Student: The target is DNA primase, with this sequence: MKTCEQCGHQLKAWARADARFCSTRCRVAHHRSTRADEAAGLPVELTTRARWVNHINKRPLCARTGAWASVTDPTTWSTYEAASATGAPLGFVLGDGVGCIDLDACLDENGIPNEATRTLLAYYEGSYVEISPSGRGLHIWGTAAPRRGFKREWKGQRIEFYSTGRYITITGNVYQHGALLPL

The starting minibinder is: NQEIIDKNQETIDKLLEIFDKLSAAFAEVAAAEDGDDDLVDDLDMMKIIVYDMMLQTNEAKQAAKAKQ

In silico complex, binder last:
Amino acid sequence: MKTCEQCGHQLKAWARADARFCSTRCRVAHHRSTRADEAAGLPVELTTRARWVNHINKRPLCARTGAWASVTDPTTWSTYEAASATGAPLGFVLGDGVGCIDLDACLDENGIPNEATRTLLAYYEGSYVEISPSGRGLHIWGTAAPRRGFKREWKGQRIEFYSTGRYITITGNVYQHGALLPL
Amino acid sequence: NQEIIDKNQETIDKLLEIFDKLSAAFAEVAAAEDGDDDLVDDLDMMKIIVYDMMLQTNEAKQAAKAKQ
Repeated sequence: MKTCEQCGHQLKAWARADARFCSTRCRVAHHRSTRADEAAGLPVELTTRARWVNHINKRPLCARTGAWASVTDPTTWSTYEAASATGAPLGFVLGDGVGCIDLDACLDENGIPNEATRTLLAYYEGSYVEISPSGRGLHIWGTAAPRRGFKREWKGQRIEFYSTGRYITITGNVYQHGALLPL
Repeated sequence: NQEIIDKNQETIDKLLEIFDKLSAAFAEVAAAEDGDDDLVDDLDMMKIIVYDMMLQTNEAKQAAKAKQ
């Protein structure tokens, strides 16, 4: 039985015989995660950008001042260190080539993904994935050019994509260790 | 038997070729300044659908192997 050293999934039929990873995505993610801030569990591409906010009641706050932040005003964003130091909930303002796939209600009460979500996790193998605040959703982080968001449904699972114009909560509840890879 | 295994592998190879073409089209349309966002989204979904077909075909291949 041959499994990927990054995601643990069985290697795909199109993988090379000597493959240690199920894909280039997982190979790159493994390399990057050995460089990452393992204590935070977050990809270094997120923690090194000054795009962090805190939030309360779904509204962003500037970590340095406690005043309202804006997802379109970079002067209201902070470093990861500053936002973490407040102890308040974290958010990352999407942009600068960073995007997110949002899968709402994709895990059952035991944390088991539905059929569509299993395929999506395989498709986005190697990507950094968090469990959403509800405990039932997933945030798949990766790279993407800025474009309008979309909402689609496939096999009963709603799939949302965003790459600008909002922040996404960072929970630290890692579902899949990984890196920011193309979405 | 081995014929079923081989046919499923041939299907996987063809699906991978289609997947690669969809990936190239996606990259081209997504990079265009006046690109159609609906087309980008459709191509993205088509890539996922083809990927799912490869997974399903591989399951059939593995099931045929188990019967040997």

All structures and binding effects discussed here come from computational prediction, not from experiment.

What does I48->Y do? The binder's I48, in helix 2, rests against the target's L120, Y123 and W154.

Tutor: The variant is predicted to bind far more weakly, and it cannot be placed reliably on the target. Tyrosine is probably too bulky for the hydrophobic space that isoleucine fills.

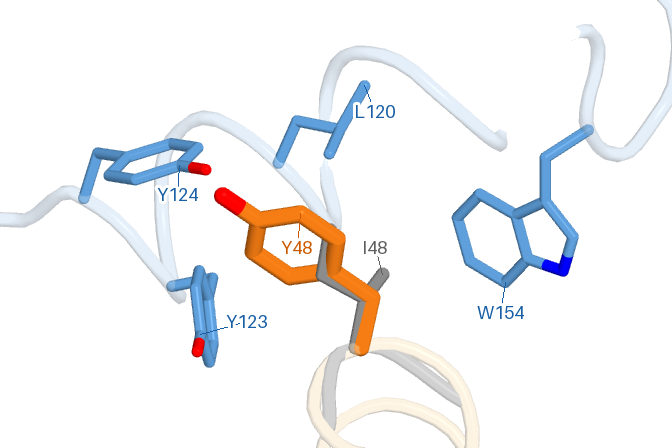
I48->Y laid onto the earlier pose near target L120, Y123 and W154, with the old side chain gray, the new one orange and target residues blue. Here and below, any dashes link polar atoms that lie close in one sampled model; the text goes by what most predictions agree on, which may be fewer bonds.

Student: What about I49->M next door, where isoleucine touches the target's W154?

Tutor: Predicted binding is essentially unchanged, so I49 stays. Methionine also lies against W154, which suggests that either hydrophobic side chain can cover this part of the ring.

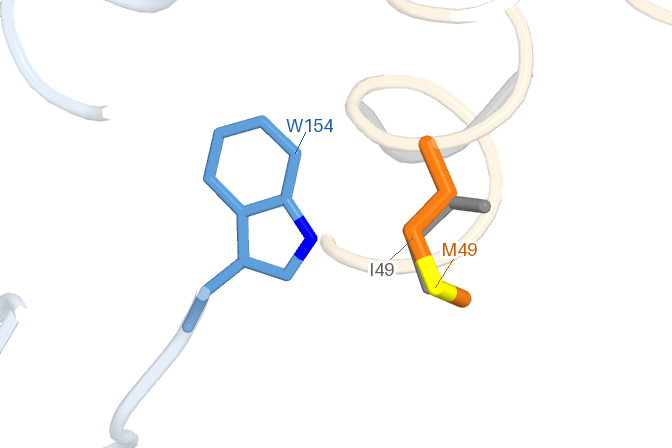
I49->M beside target W154.

Student: And V40->A + D41->L? The binder's V40 touches target R147, while its D41 forms salt bridges with R147 and R148 and contacts F150.

Tutor: Predicted binding is greatly reduced, with no dependable binding position. Removing a polar partner for two arginines is a likely cause, though the smaller side chain at 40 may contribute.

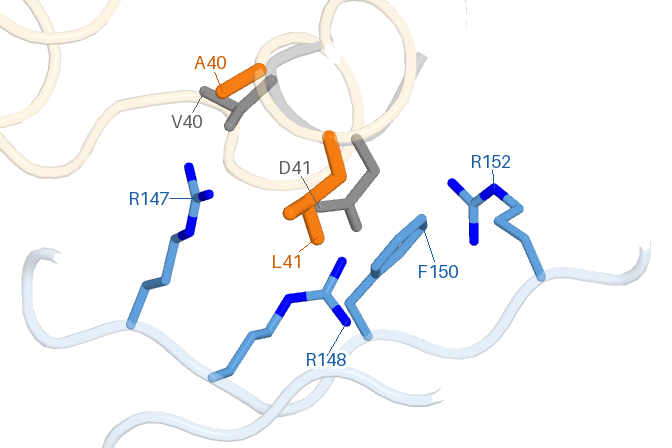
V40->A + D41->L with target R147, R148, F150 and R152.

Student: How does F19->R + D52->E fare? F19, in helix 1, leans on target Y123. The binder's D52 hydrogen-bonds to T119, touches W154 and forms a salt bridge with K155.

Tutor: This variant is predicted to bind much more weakly. R19 only grazes target W14. E52 keeps the salt bridge, but loses the hydrogen bond and sits near the target's negative E115. Lost aromatic packing, a poorer fit of the longer acid, or both could be responsible.

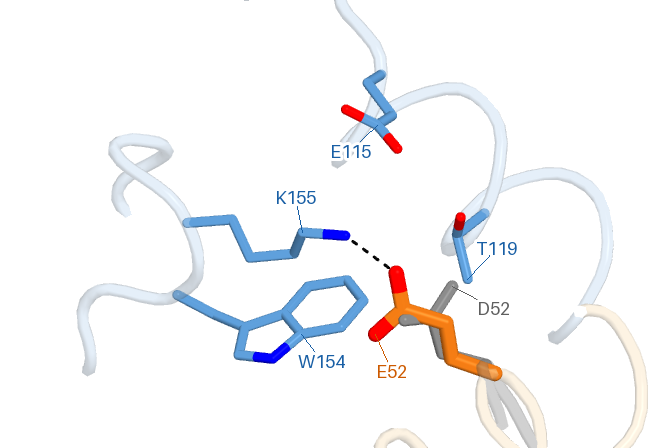
D52->E among target E115, T119, W154 and K155.

Student: What happens with N8->L, at a helix 1 position with no consistent target contact?

Tutor: There is no real change in predicted binding. Leucine finds no lasting partner either, probably because the position lies outside the interface. The starting sequence remains the best design so far.

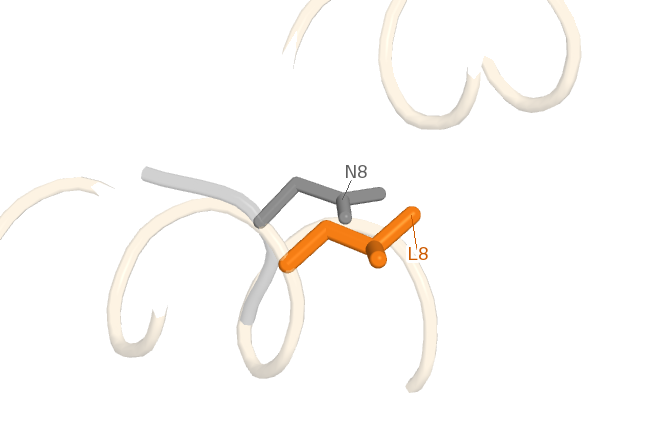
N8->L, with no target residue close enough to draw.

Student: What about D20->N + Y51->F? D20 in helix 1 has no regular contact, and Y51 in helix 2 lies against target W14, A122 and Y123.

Tutor: Predicted binding drops sharply. The binder shifts, N20 remains free of the target, and F51 keeps A122 and Y123 but leaves W14. The binder's M54 also loses W14, and its D37 and D41 lose their hold on R148. The missing hydroxyl might alter how the helix sits, but this variant cannot separate the two edits.

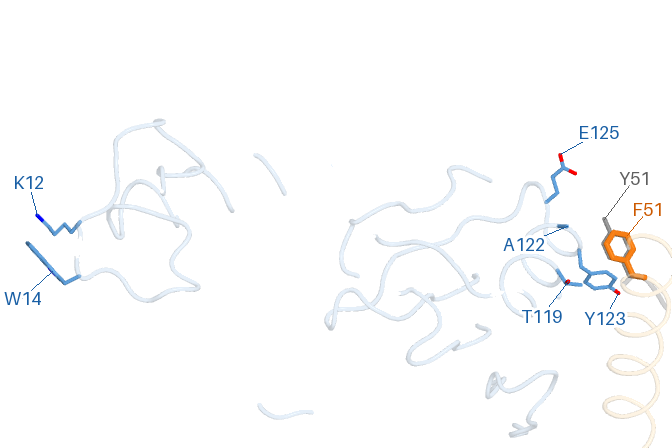
Y51->F with target K12, W14, T119, A122 and Y123.

Student: And F26->P? That helix 1 phenylalanine just brushes target L183.

Tutor: The variant is predicted to bind more weakly. P26 has no stable contact, and the binder's V40 loses target R147, although its D41 and D44 gain salt bridges to R152 and R147. Proline lacks the backbone hydrogen that a helix needs, so it may distort helix 1.

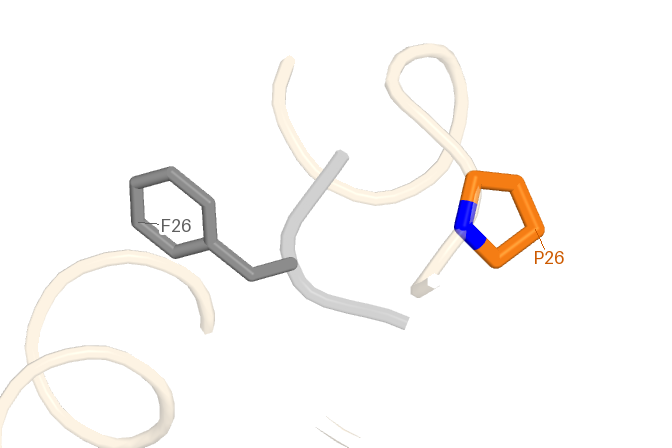
F26->P, with the old binder laid onto the new pose and no target residue near enough to draw.

Student: What does Y51->A do, at the ring that meets target W14, A122 and Y123?

Tutor: It greatly reduces predicted binding and leaves the binder's placement uncertain. A methyl group presumably cannot cover the surface that the aromatic ring spans.

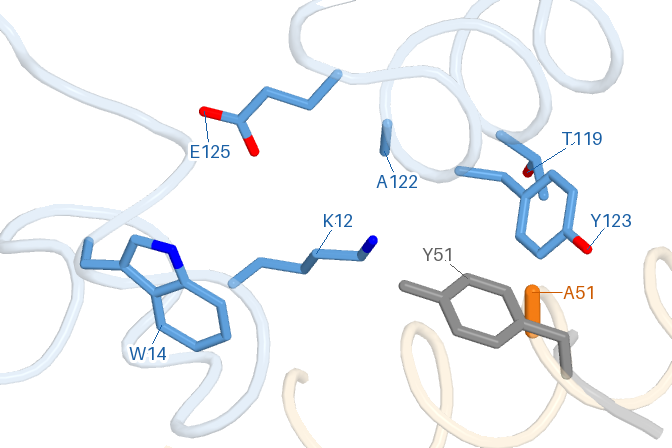
Y51->A with target residues including W14, A122 and Y123.

Student: How about K47->F + L55->E in helix 2? K47 lies along target Y123 and hydrogen-bonds to it, while L55 lightly touches target T119.

Tutor: Binding is predicted to be far weaker, and no trustworthy arrangement emerges. Phenylalanine cannot make the hydrogen bond, but that bond also disappears in the N8->L variant at no evident cost. The ring's bulk or the new charge at 55 may matter more.

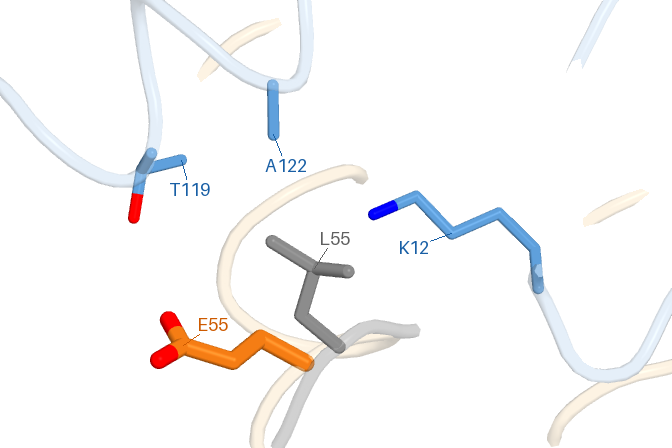
L55->E laid onto the earlier pose, with target K12, T119 and A122.

Student: What about Q56->K? This helix 2 glutamine makes only glancing contact with target K155.

Tutor: The variant is predicted to bind more tightly and becomes the best design so far, so K56 carries forward. The lysine forms a salt bridge with target E115. In this setting, that attraction seems to outweigh having the positive K155 nearby.

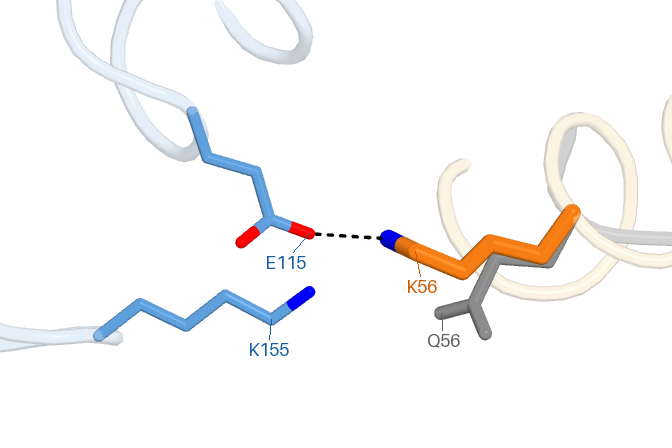
Q56->K with target E115 and K155.

Student: From there, what does L55->S + N58->K do? The binder's L55 now skims target K12, T119 and A122, and its N58 rests on A13.

Tutor: Predicted binding is reduced. Neither new side chain keeps a steady contact, although the binder's Y51 gains one with target T119. The light contacts at this end of the helix may add up, but I cannot say which edit costs more.

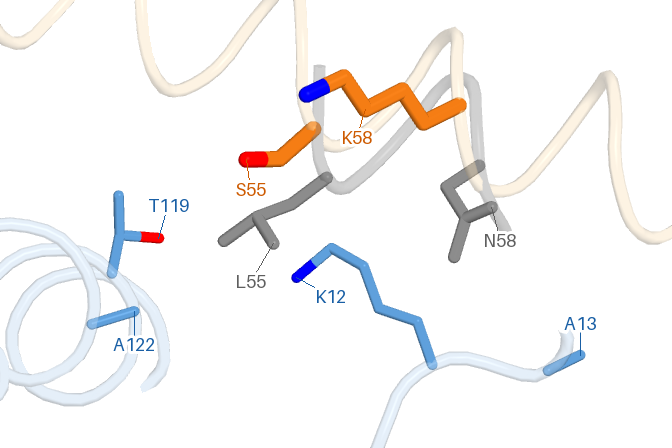
L55->S + N58->K with target K12, A13, T119 and A122.

Student: And D41->N? In the best design so far, D41 has a salt bridge with target R147 and touches F150.

Tutor: Predicted binding improves, and N41 is kept. It hydrogen-bonds to R147 and to the backbone of target R148 while staying against F150, which the binder's M45 now reaches too. An amide can both donate and accept hydrogen bonds, so this spot appears to value those bonds over charge. That would also fit the earlier variant with leucine, whose side chain makes none.

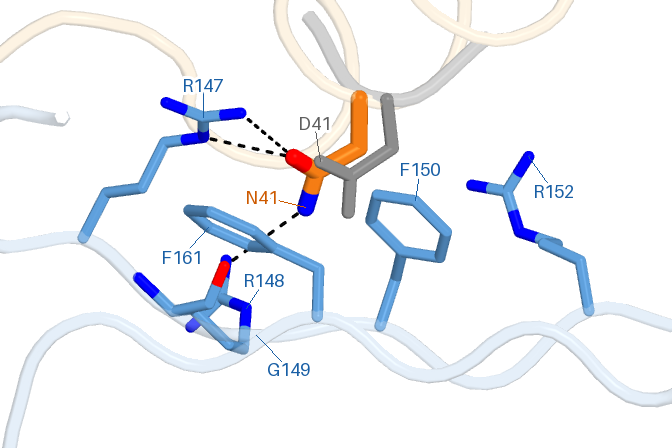
D41->N with target residues including R147, R148 and F150.

Student: What comes of D37->E + M45->H? D37 contacts target R147 and R148 and hydrogen-bonds to the R148 backbone. M45 nestles among target F150, R152, W154 and I159.

Tutor: That pair is predicted to bind more weakly. E37 preserves the aspartate's contacts, but H45 holds only R152 and W154. The binder's I49 also loses W154, and its D44 loses a salt bridge with R147. The contacts point toward histidine filling the hydrophobic patch less well than flexible methionine, though neither edit is seen alone.

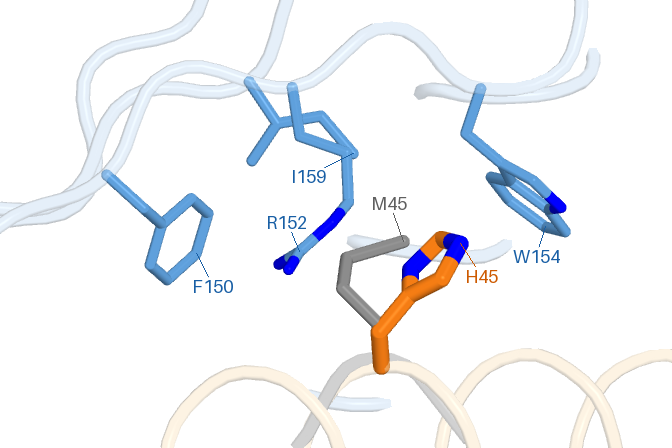
M45->H with target F150, R152, W154 and I159.

Student: What about D42->T, where the aspartate forms a salt bridge with target R152?

Tutor: Predicted binding stays about the same, and D42 remains. Threonine hydrogen-bonds to R152, so a neutral polar partner apparently serves about as well as a charged one.

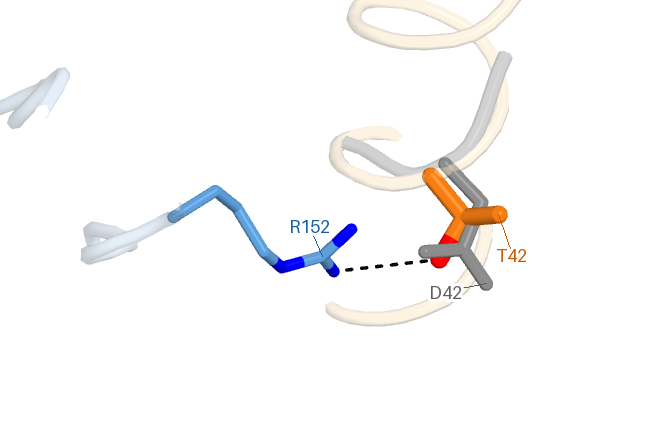
D42->T beside target R152.

Student: How does F26->R + Y51->F fare? F26 sits at the fringe of target R147 and L183. Y51 now hydrogen-bonds to target K12 and lies against A122 and Y123.

Tutor: This variant is predicted to bind more tightly, so both edits enter the best design so far. F51 gives up the hydrogen bond but fits against target K12, T119, A122 and Y123. R26 sits near the similarly charged R147, and the binder's M45 loses F150, so the contacts do not readily explain the gain. Y51->F also appears in a variant with far weaker predicted binding, so its partner edit or the surrounding sequence probably matters.

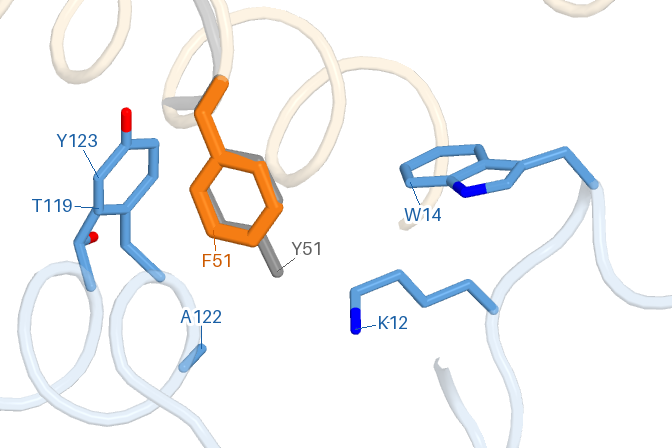
Y51->F with target K12, W14, T119, A122 and Y123.

Student: And N8->L + K56->Q? N8 still has no lasting contact, while K56 pairs with target E115 close to K155.

Tutor: Predicted binding is about unchanged, and neither edit is kept. L8 stays off the target, and Q56 loses the salt bridge and only grazes K155. Given the earlier gain from lysine, its advantage may depend on context. The binder's M45 regains target F150 here, which might compensate.

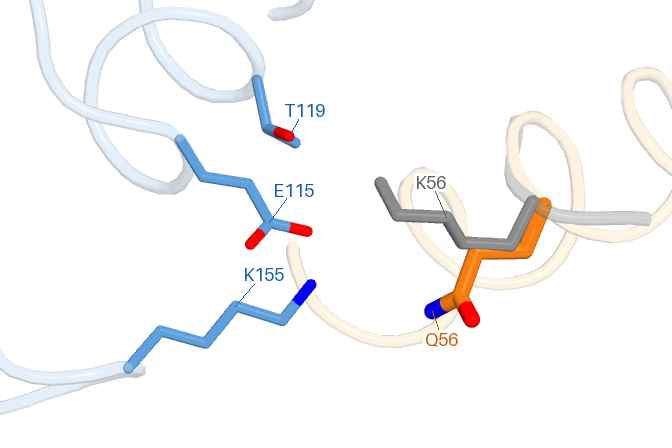
K56->Q with target E115, T119 and K155.

Student: Which design ranks best overall?

Tutor: The one carrying F26->R + D41->N + Y51->F + Q56->K. It is predicted to bind far more tightly than the start, and its interface is modelled with confidence. Its sequence is: NQEIIDKNQETIDKLLEIFDKLSAARAEVAAAEDGDDDLVNDLDMMKIIVFDMMLKTNEAKQAAKAKQ

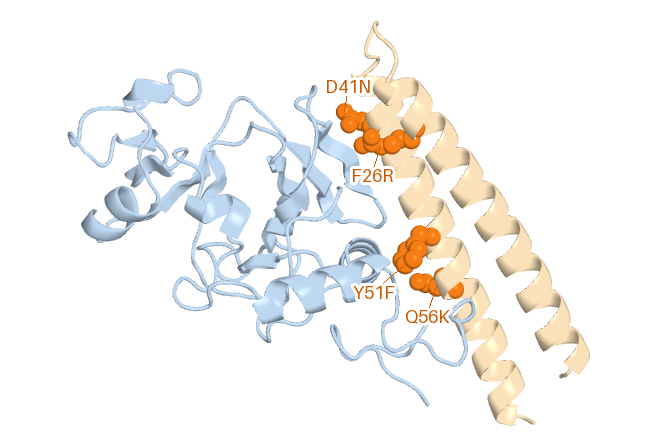
The whole final complex, with the target pale blue, the binder pale orange and side chains that differ from the start as orange spheres.

Student: So what does this target want from a binder?

Tutor: The predictions favor an interface carried by helix 2, with a hydrophobic middle. That means methionine at 45 against target W154 and I159, isoleucine at 48 among L120, Y123 and W154, isoleucine or methionine at 49, and an aromatic ring at 51 over A122 and Y123. The binder's I12 and M54 cover target W14, and its F19 adds contact with Y123.

Around that core, they favor polar partners for the target's R147, R148 and R152: acids at binder positions 37, 38 and 44, asparagine at 41, and aspartate or threonine at 42. At the other end, they favor aspartate at 52 for target T119 and K155, leucine at 55 and, in some settings, lysine at 56 for E115.

They argue against tyrosine at 48, alanine at 51 and proline at 26. Less certainly, since these edits come in pairs, they also disfavor leucine at 41, histidine at 45, arginine at 19, glutamate at 52 and polar replacements at 55.